Q: The target is a metalloregulator ArsR/SmtB family transcription factor from Eubacteriales.
Target sequence: MKYEKSDLLDKKFKALANPTRREILILLSKKPLNAGEIATKFTISFASISHHLQKLEASKLIISRHIGINIQYSLCISEFEEIYLWIANLI
Starting binder sequence: MISIAEVLKRLIEKLGDEFAEELKELMKKFGDKDPDPKTIVLFIIDLASVLPPATFKQLEEEAEEEEQ

Structure prediction before any mutation:
């Protein structure tokens, strides 16, 4: 449904609007990381980092993968490419 | 694939003066770069720091109205 795709794009832009989430994405642009590794880069609580990761995952900008007992987060690069193409087609 | 410079040029034309200074700074940073996947990621992150979500929603709504 065309409105469902629009709502998901709105969710992505809202996820990108937060400066902490943008910093998390920059870290993940270099390599996949688990939540503990991400949290070492910030002064906010682990619970806050986990909340940000939930928002990013719900927007599809990142994915999680189980590696042993740890959860590794990675960028969904194809989603960023879709945003880029979407912008290019609008204008 | 459309160049980052062309995307930014069109955004400046579409959005007018309100974001022109910020978008011109992105032109300096990204305008000479190829739109490879890593560069696109960094560009989208920086673009989202310049344009609020309401602006993206407005662009989307205007495009949908033209299809109607």
């Amino acid at each position: 449904m065309k409105y469902e795709k629009s709502d998901l794009l709105d969710k992505k832009f809202k996820a990108l609007a937060n400066p902490t989430r943008r910093e998390i994405l920059i870290l993940l642009s270099k390599k996949p990381l688990n939540a503990g590794e991400i949290a070492t880069k910030f002064t906010i609580s682990f619970a806050s980092i986990s909340h940000h990761l939930q928002k990013l995952e719900a927007s599809k900008l990142i994915i999680s993968r189980h590696i042993g007992i740890n959860i590794q987060y990675s960028l969904c690069i194809s989603e960023f490419e879709e945003i880029y193409l979407w912008i290019a087609n609008l204008i | 694939m459309i160049s980052i410079a062309e995307v930014l040029k069109r955004l400046i034309e579409k959005l007018g003066d309100e974001f022109a200074e910020e978008l011109k700074e992105l032109m300096k940073k990204f305008g000479d770069k190829d739109p490879d996947p890593k560069t696109i990621v960094l560009f989208i992150i920086d673009l989202a720091s310049v344009l609020p979500p309401a602006t993206f929603k407005q662009l989307e709504e205007e495009a949908e109205e033209e299809e109607q």
All structures and binding changes here are a computational model's predictions, not experimental observations. The first round combines I2W + I45W + F56M. In the binder's opening loop, Ile2 makes a backbone hydrogen bond to the target's Tyr84 and rests on Tyr84 and Ala88. Ile45, in helix 3, sits against the target's Arg22, Leu25 and Ile26, and Phe56, in helix 4, meets its Phe13. What do the mutations do?

A: The modelled interface deteriorates badly, so the starting design stays the reference. Trp2 keeps the backbone bond and Ala88 but loses Tyr84, and Trp45 loses Leu25. Met56 does gain the target's Trp86 and Ile87. One likely problem is size: tryptophan is much bulkier than isoleucine, and may fit poorly among the target residues around position 45. With three mutations together, though, the blame can't be assigned.

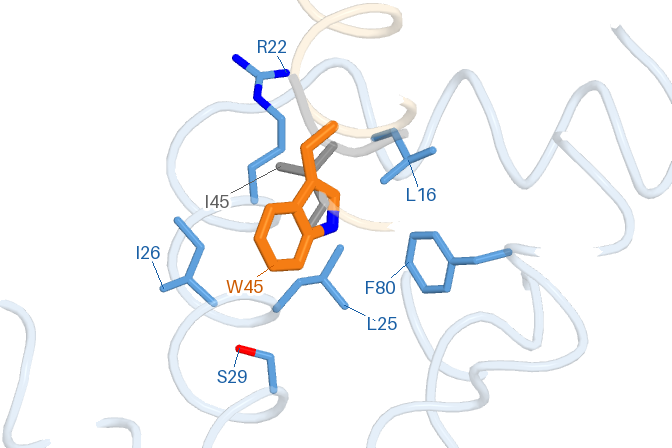
Close-up of I45W, with the old side chain in gray, the new one in orange and the target's Leu16, Arg22, Leu25, Ile26, Ser29 and Phe80 in blue. Dashes in these pictures mark polar contacts in a single prediction; only those that persist from model to model count as bonds in the text.

Q: Next comes M1P + E6Y + A48T, on the same starting design. Met1 lies on the target's Tyr84 and Leu85, Glu6 in helix 1 has no steady contact, and Ala48 in helix 3 touches the target's Leu16. Does this help?

A: Yes, predicted binding is stronger, and all three mutations are carried forward. Thr48 now reaches the target's Phe13 as well as Leu16, plausibly because it is larger than alanine. Neither Pro1 nor Tyr6 has a steady contact. Elsewhere, the binder's Val7 and Lys14 gain contact with the target's Ile91, and the Arg10 side chain hydrogen-bonds to that residue's backbone, while Ile2 loses Tyr84. No single mutation can claim the gain.

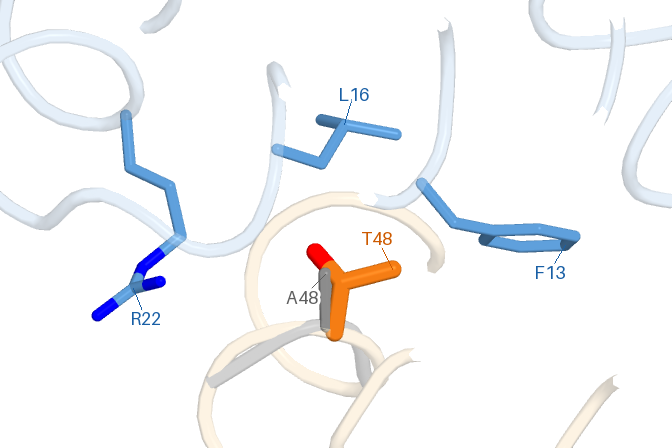
Close-up of A48T, with the target's Phe13, Leu16 and Arg22 drawn.

Q: Onto that design go R10L + I40V + F43V. Arg10, in helix 1, holds the target's Ile91 through the new side-chain hydrogen bond and by contact. In helix 3, Ile40 touches the target's Phe80, Glu81 and Tyr84, and Phe43 rests on Tyr84. What happens?

A: Together they are expected to reduce affinity sharply, and none is kept. The model no longer places the binder with confidence, so there are no new contacts to read. A reasonable inference is that leucine cannot replace arginine's hydrogen bond, while both valines offer less surface than the residues they replace.

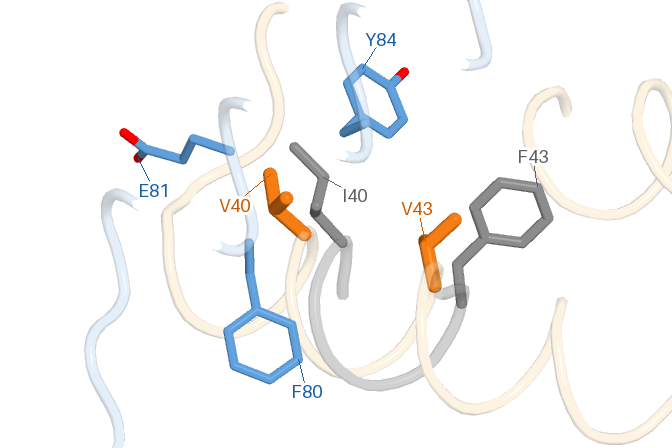
Close-up of I40V and F43V, with the target's Phe80, Glu81 and Tyr84 drawn.

Q: F43L + K57E + A63M is the following set. Phe43 still lies on the target's Tyr84. In helix 4, Lys57 has no steady contact, and Ala63 touches the target's Leu90. Is a gentler change at 43 acceptable?

A: The combination is expected to hurt, though less than the previous one, and the best design so far is unchanged. Leu43 and Met63 keep their contacts, and the binder's Leu11 gains the target's Ile87, but Pro53 loses Lys14. Glu57 now sits near the target's Asp10, where two negative charges probably repel. Whether that or the loss of the aromatic ring at 43 matters more is unresolved.

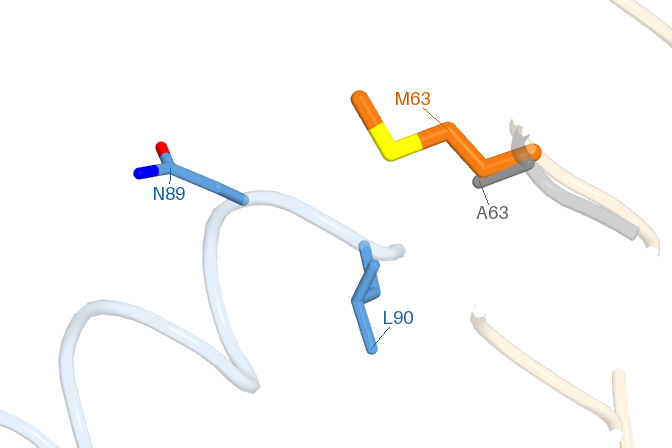
Close-up of A63M, with the target's Asn89 and Leu90 drawn.

Q: Now I2P + V41A + S49G. Ile2 has its backbone bond to the target's Tyr84 and touches Ala88. In helix 3, Val41 lies on the target's Leu75, Ile77 and Phe80, and Ser49 on its Arg22. Two of these side chains shrink; what is the effect?

A: Predicted affinity increases, and the three mutations join the best design so far. Pro2 preserves both interactions of Ile2. Ala41 keeps only Phe80, and Gly49 has just a slight contact with Arg22. Pro1 gains Tyr84 and Ile45 gains Phe80, but Pro35 loses Tyr84 and Ile40 loses Phe80. The smaller Ala41 may leave Ile45 room to reach Phe80; otherwise, the contacts do little to explain the improvement.

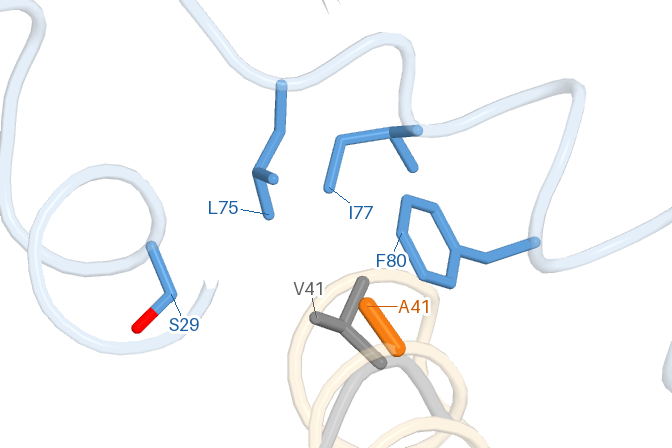
Close-up of V41A, with the target's Ser29, Leu75, Ile77 and Phe80 drawn.

Q: The next set is I4M + I45E + L59I. Ile4, at the start of helix 1, makes a backbone hydrogen bond to the target's Tyr84 and lies against it. Ile45 now touches the target's Arg22, Leu25, Ile26 and Phe80, while Leu59 in helix 4 only grazes Leu90. Can a charge replace Ile45?

A: In this combination, the prediction is much weaker binding, and the mutations are dropped. No reliable placement emerges, so the new side chains' contacts are unknown. Glutamate would bring a negative charge among the greasy Leu25, Ile26 and Phe80, a likely penalty even with the positive Arg22 nearby.

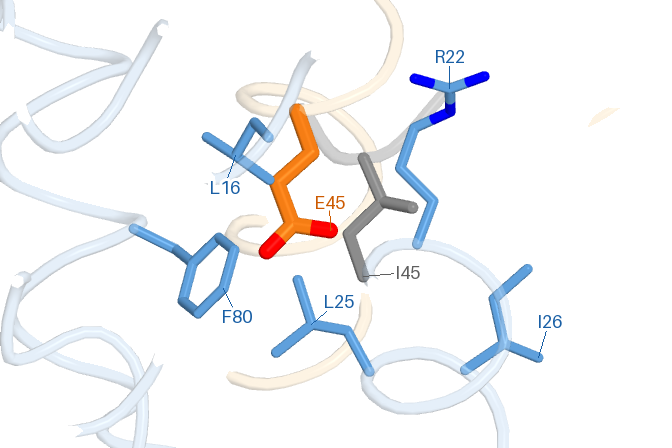
Close-up of I45E, laid onto the earlier design's pose, with the target's Leu16, Arg22, Leu25, Ile26 and Phe80 drawn.

Q: What about P37A + T48A + F56Y? Pro37 in helix 3 touches the target's Glu81, and Thr48 its Phe13 and Leu16. Phe56 now meets the target's Phe13, Trp86 and Ile87.

A: Predicted binding is weaker, so proline, threonine and phenylalanine remain. Tyr56 holds the same three target residues as before. Ala48, however, loses Phe13, and Ala37 has only slight contact with Ile77 and Glu81. The smaller side chains at 37 and 48 probably give up useful surface, though the round cannot separate their effects.

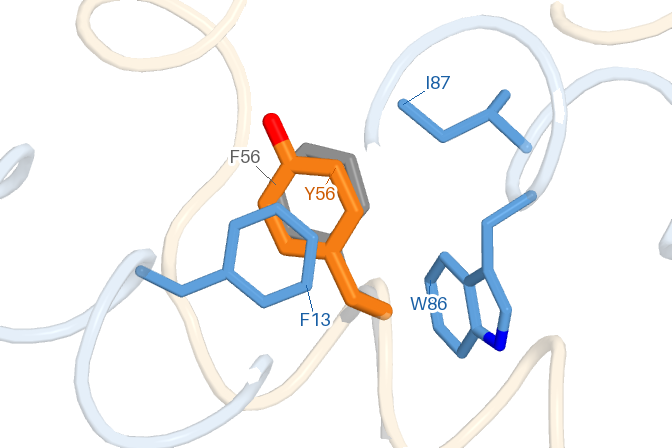
Close-up of F56Y, with the target's Phe13, Trp86 and Ile87 drawn.

Q: R10I + K38E + I45K comes next. Arg10 still hydrogen-bonds to the backbone of the target's Ile91, Lys38 in helix 3 touches Ser29, and Ile45 has its four target neighbours. Does a positive charge at 45 fare any differently from a negative one?

A: Not in this company: the modelled interface deteriorates severely, and nothing is adopted. Again the binder has no dependable position, leaving no contacts to compare. Lysine would put a charge beside nonpolar residues and near the target's like-charged Arg22, while isoleucine at 10 cannot supply arginine's side-chain hydrogen bond. Either could contribute.

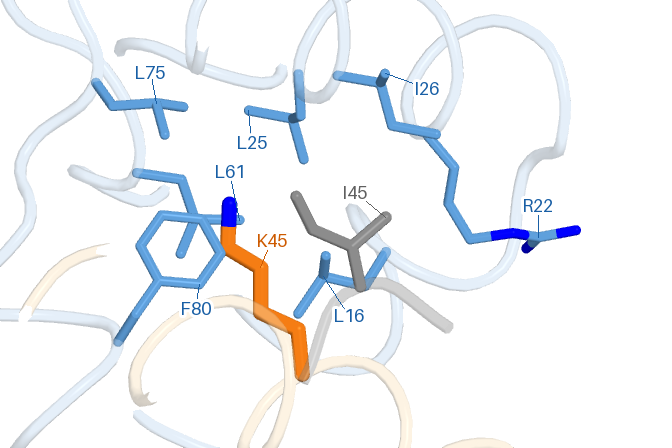
Close-up of I45K, laid onto the earlier design's pose, with the target's Leu16, Arg22, Leu25, Ile26, Leu61, Leu75 and Phe80 drawn.

Q: Then R10E + I45W + E67A. Arg10 and Ile45 have the contacts just described, and Glu67, near the end of helix 4, has none that is steady. Tryptophan returns at 45, now in an improved design. Is it better tolerated?

A: The set is expected to hurt badly, and the best design so far stands. The model cannot settle on a pose, so the contacts are silent. Tryptophan's bulk is again a plausible difficulty, but Glu10 also reverses arginine's charge, so this is no clean test of either.

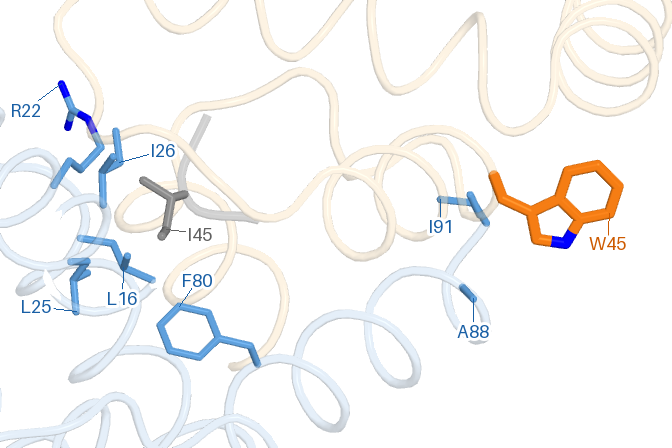
Close-up of I45W, laid onto the earlier design's pose, with the target's Leu16, Arg22, Leu25, Ile26, Phe80, Ala88 and Ile91 drawn.

Q: How about F19Y + T48S + E67N? Phe19, in a loop, and Glu67 lack steady target contacts. Thr48 touches the target's Phe13 and Leu16.

A: Predicted affinity is essentially unchanged, and the set is not adopted. Ser48 keeps Leu16 but loses Phe13, as fits its smaller side chain. Tyr19 and Asn67 still touch nothing steadily. Losing the Phe13 contact seems to cost little here, unless another mutation offsets it.

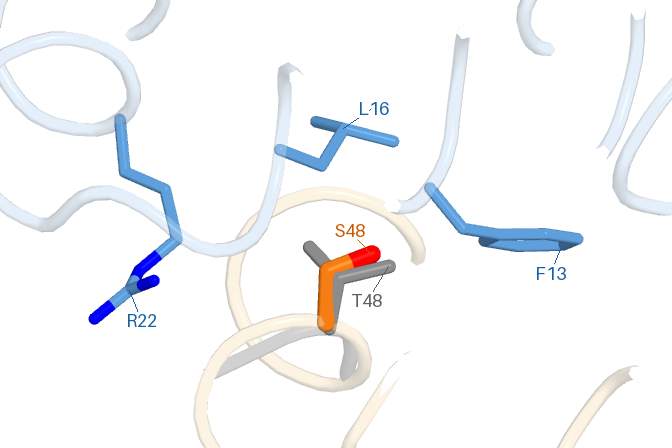
Close-up of T48S, with the target's Phe13, Leu16 and Arg22 drawn.

Q: P2L + I4F + T48Y makes all three side chains larger. Pro2 has its backbone bond to the target's Tyr84 and touches Ala88; Ile4 bonds to Tyr84 through its backbone and lies on it; Thr48 meets Phe13 and Leu16. Is bigger better?

A: Not here: the set is expected to reduce affinity, and it is left out. Tyr48 adds the target's Ile83, and the binder's Leu59 gains Leu90. Phe4 keeps its contacts, but Leu2 loses Ala88, Pro1 loses Tyr84 and Pro53 loses Ala17. Tyrosine's bulk may disturb the neighbouring packing, so that one new contact costs others.

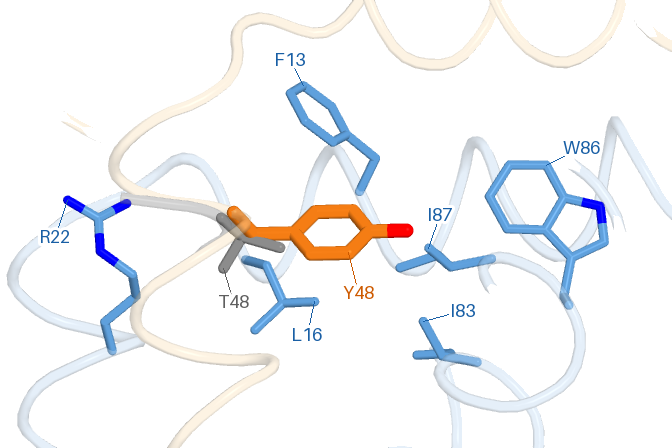
Close-up of T48Y, with the target's Phe13, Leu16, Arg22, Ile83, Trp86 and Ile87 drawn.

Q: Next is D46Y + E64A + E67Q. Asp46 in helix 3 brushes the target's Ile26, Glu64 in helix 4 brushes its Lys2, and Glu67 remains without steady contact. What changes?

A: Hardly anything in predicted binding, so the best design so far keeps its original residues. Tyr46 makes firmer contact with Ile26, and the binder's Leu42 gains Ser29. Ala64 loses touch with Lys2, and Gln67 gains nothing. The added tyrosine surface may be offset by losing Glu64's negative charge near the positive lysine.

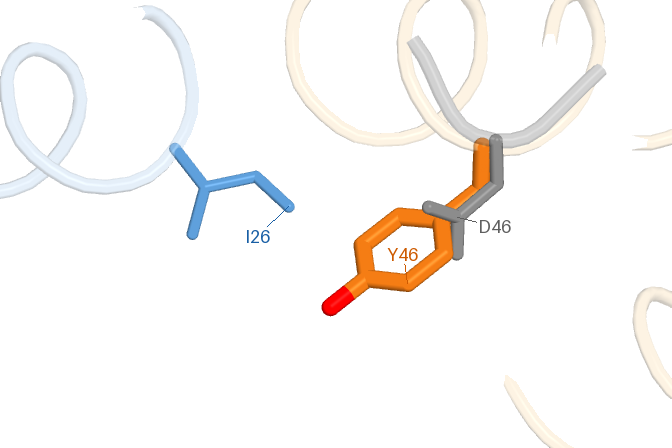
Close-up of D46Y, with the target's Ile26 drawn.

Q: K14L + P35E + E60F follows. Lys14 in helix 1 touches the target's Ile91, and Pro35 in a loop grazes Tyr84. Glu60, in helix 4, hydrogen-bonds to the target's Ser6 and lies against Trp86. Can a large aromatic do better at 60?

A: Phe60 touches far more, yet the modelled interface deteriorates greatly and the set is rejected. Its contacts are the target's Leu9, Phe13, Trp86, Ile87 and Leu90, but the bond to Ser6 is gone. Leu14 and Glu35 keep their old contacts, whereas Pro1 loses Tyr84, Leu11 loses Ile91 and Phe56 loses Trp86. The bulky ring probably displaces neighbours, so extra contact at one position doesn't guarantee a better whole.

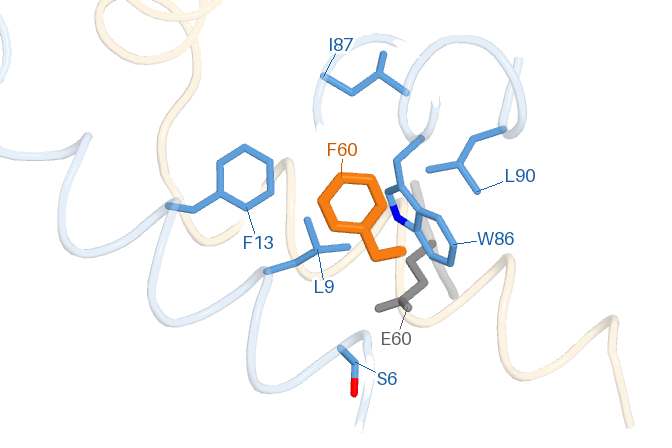
Close-up of E60F, with the target's Ser6, Leu9, Phe13, Trp86, Ile87 and Leu90 drawn.

Q: Now P1S + I40V + E67Q. Pro1 rests on the target's Tyr84, Ile40 on its Glu81 and Tyr84, and Glu67 on nothing steadily. Is valine at 40 damaging in this setting?

A: Apparently not: predicted affinity stays about the same, and the existing residues are retained. Val40 loses Glu81 but keeps Tyr84. Ser1 only grazes Tyr84 and Leu85, while Pro35 regains Tyr84, which may compensate for the smaller side chains. Gln67 remains without steady contact.

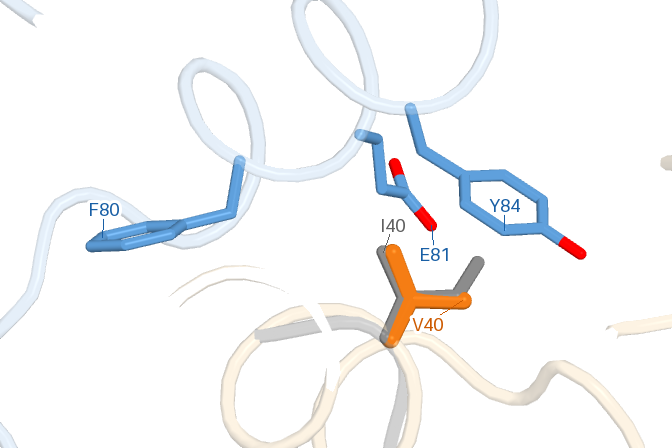
Close-up of I40V, with the target's Phe80, Glu81 and Tyr84 drawn.

Q: I45V + L47F + P53M tries a milder change at 45. Ile45 touches the target's Arg22, Leu25, Ile26 and Phe80, Leu47 in helix 3 grazes Ile87, and Pro53 in helix 4 meets Phe13 and Ala17. Does valine suffice?

A: Predicted binding is much weaker, and the mutations are discarded. Val45 touches Leu16 and Arg22 but loses Leu25, Ile26 and Phe80, consistent with its shorter side chain. Phe47 and Met53 have no steady contacts, and Phe56 loses Ile87. The damage therefore can't be pinned on valine alone.

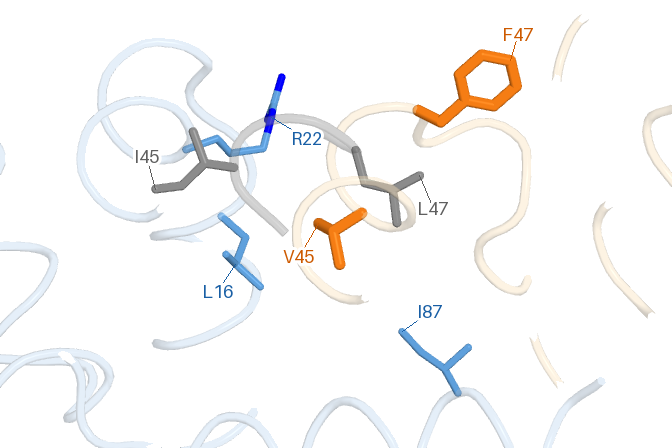
Close-up of I45V and L47F, with the old binder laid onto the new pose and the target's Leu16, Arg22 and Ile87 drawn.

Q: And I45F + T48Y + L59A? Ile45 has the same four target contacts, Thr48 touches Phe13 and Leu16, and Leu59 grazes Leu90.

A: This set is expected to reduce affinity strongly, so the best design so far carries on unaltered. The predicted placement is too uncertain to show what the new residues touch. Phenylalanine and tyrosine both add bulk to helix 3, and crowding is a fair suspicion, but not a demonstrated cause.

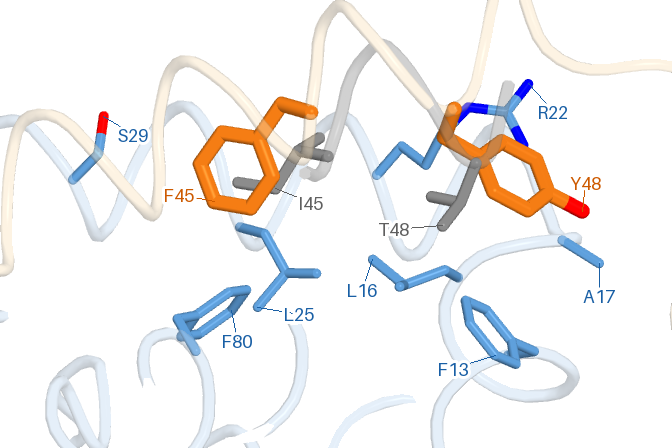
Close-up of I45F and T48Y, with the target's Phe13, Leu16, Ala17, Arg22, Leu25, Ser29 and Phe80 drawn.

Q: Consider P2Q + I44L + K57L. Pro2 has its backbone bond to the target's Tyr84 and its contact with Ala88. Ile44 in helix 3 touches Phe80, Ile83 and Tyr84, and Lys57 lies loosely near Asp10. What is the result?

A: Predicted affinity decreases, and the set goes no further. Gln2 and Leu44 reproduce the old contacts, and Leu57 still grazes Asp10. Pro35 gains Tyr84 while Ile40 loses Glu81. Contacts explain little here; one possible factor is that leucine lacks lysine's positive charge near the negative aspartate.

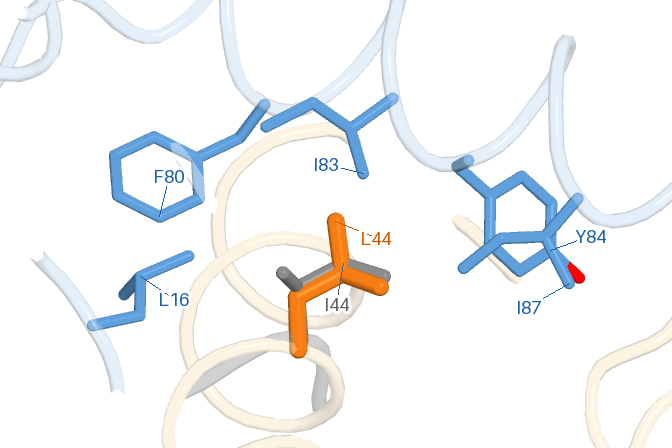
Close-up of I44L, with the target's Leu16, Phe80, Ile83, Tyr84 and Ile87 drawn.

Q: V7Y + P37Y + I40V places two tyrosines. Val7 in helix 1 touches the target's Tyr84 and Ile91, Pro37 touches Glu81, and Ile40 touches Glu81 and Tyr84. Do the larger rings help?

A: No, the combination is expected to hurt severely and is not kept. There is no trustworthy pose from which to read contacts. Tyrosine is much larger than valine and may not fit where Val7 sits, although Tyr37 could be just as responsible.

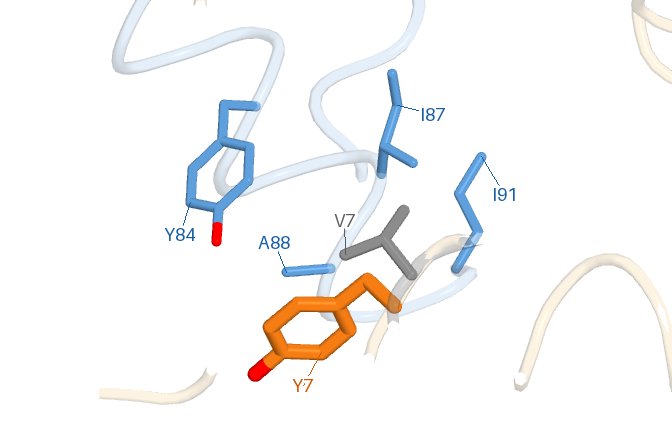
Close-up of V7Y, with the target's Tyr84, Ile87, Ala88 and Ile91 drawn.

Q: Then F43Y + K57R + L59F. Phe43 rests on the target's Tyr84, Lys57 grazes Asp10, and Leu59 grazes Leu90. Could a stronger charge pairing at 57 pay off?

A: The pairing forms, but the modelled interface still deteriorates markedly, and all three mutations are refused. Arg57 makes a salt bridge with Asp10, Tyr43 stays on Tyr84, and Phe59 reaches Ile91. Meanwhile, Val7 loses Ile91, perhaps because the bulky Phe59 competes for that surface.

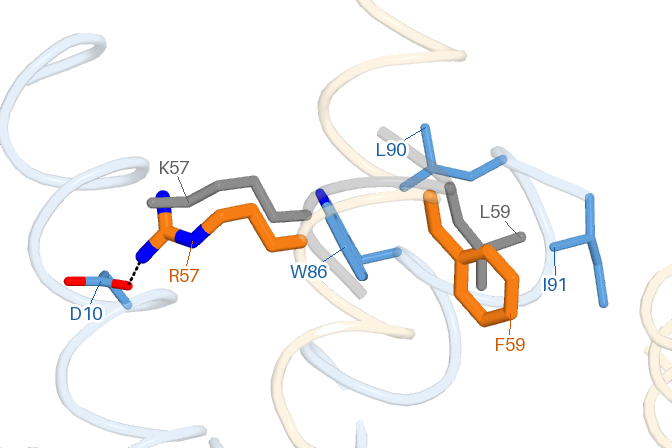
Close-up of L59F and K57R, with the target's Asp10, Trp86, Leu90 and Ile91 drawn.

Q: Which design is best overall?

A: It is the one holding M1P + E6Y + A48T and I2P + V41A + S49G. Its predicted binding is far stronger than the starting design's, and its modelled interface is confident.
Final binder sequence: PPSIAYVLKRLIEKLGDEFAEELKELMKKFGDKDPDPKTIALFIIDLTGVLPPATFKQLEEEAEEEEQ

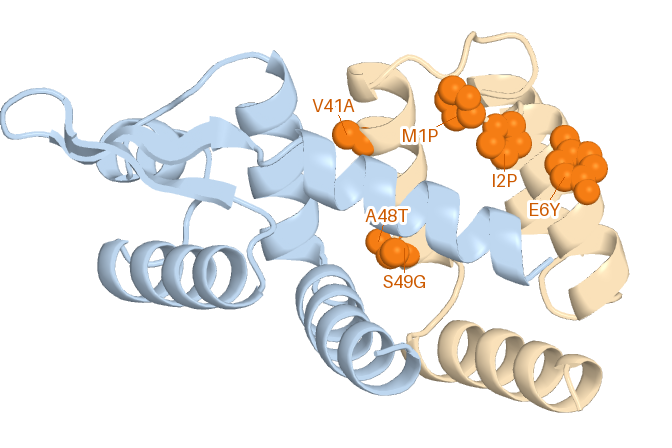
The whole final complex, with the target in pale blue, the binder in pale orange and the side chains that differ from the start as orange spheres.

Q: What, then, does this target want from a binder?

A: The predictions favor a mostly nonpolar helix 3, with a few polar contacts around it. Ile45 is the clearest case: tryptophan, glutamate, lysine, valine and phenylalanine all appear in sets predicted to be far worse. That favors a medium-sized, uncharged side chain facing the target's Arg22, Leu25, Ile26 and Phe80, although other mutations always came along. Nearby, position 48 seems to suit a small residue. Threonine arrives with an improvement, serine looks neutral, and the sets with alanine or tyrosine do worse.

Around the target's Tyr84, the predictions favor phenylalanine at 43, since the sets with valine, leucine or tyrosine all lose. Ile40 is less certain, because valine there accompanies both neutral and poor results. The opening loop bonds to Tyr84 through its backbone, and proline at 2 is the best choice tried.

At the target's Ile91, Arg10 is worth keeping for its side-chain hydrogen bond; leucine, isoleucine and glutamate each appear in much weaker sets. In helix 4, the predictions favor keeping Glu60, which bonds to Ser6, and Pro53, which touches Phe13 and Ala17, though each is tested only once. A positive charge at 57 suits the nearby Asp10 in principle, but even a salt bridge there does not rescue its set.

What to avoid, then, is charge at 45, and large side chains wherever the fit is already close. Positions 19, 46, 64 and 67 appear more tolerant, but offer no predicted gain. Above all, a new contact counts only if the neighbouring ones survive.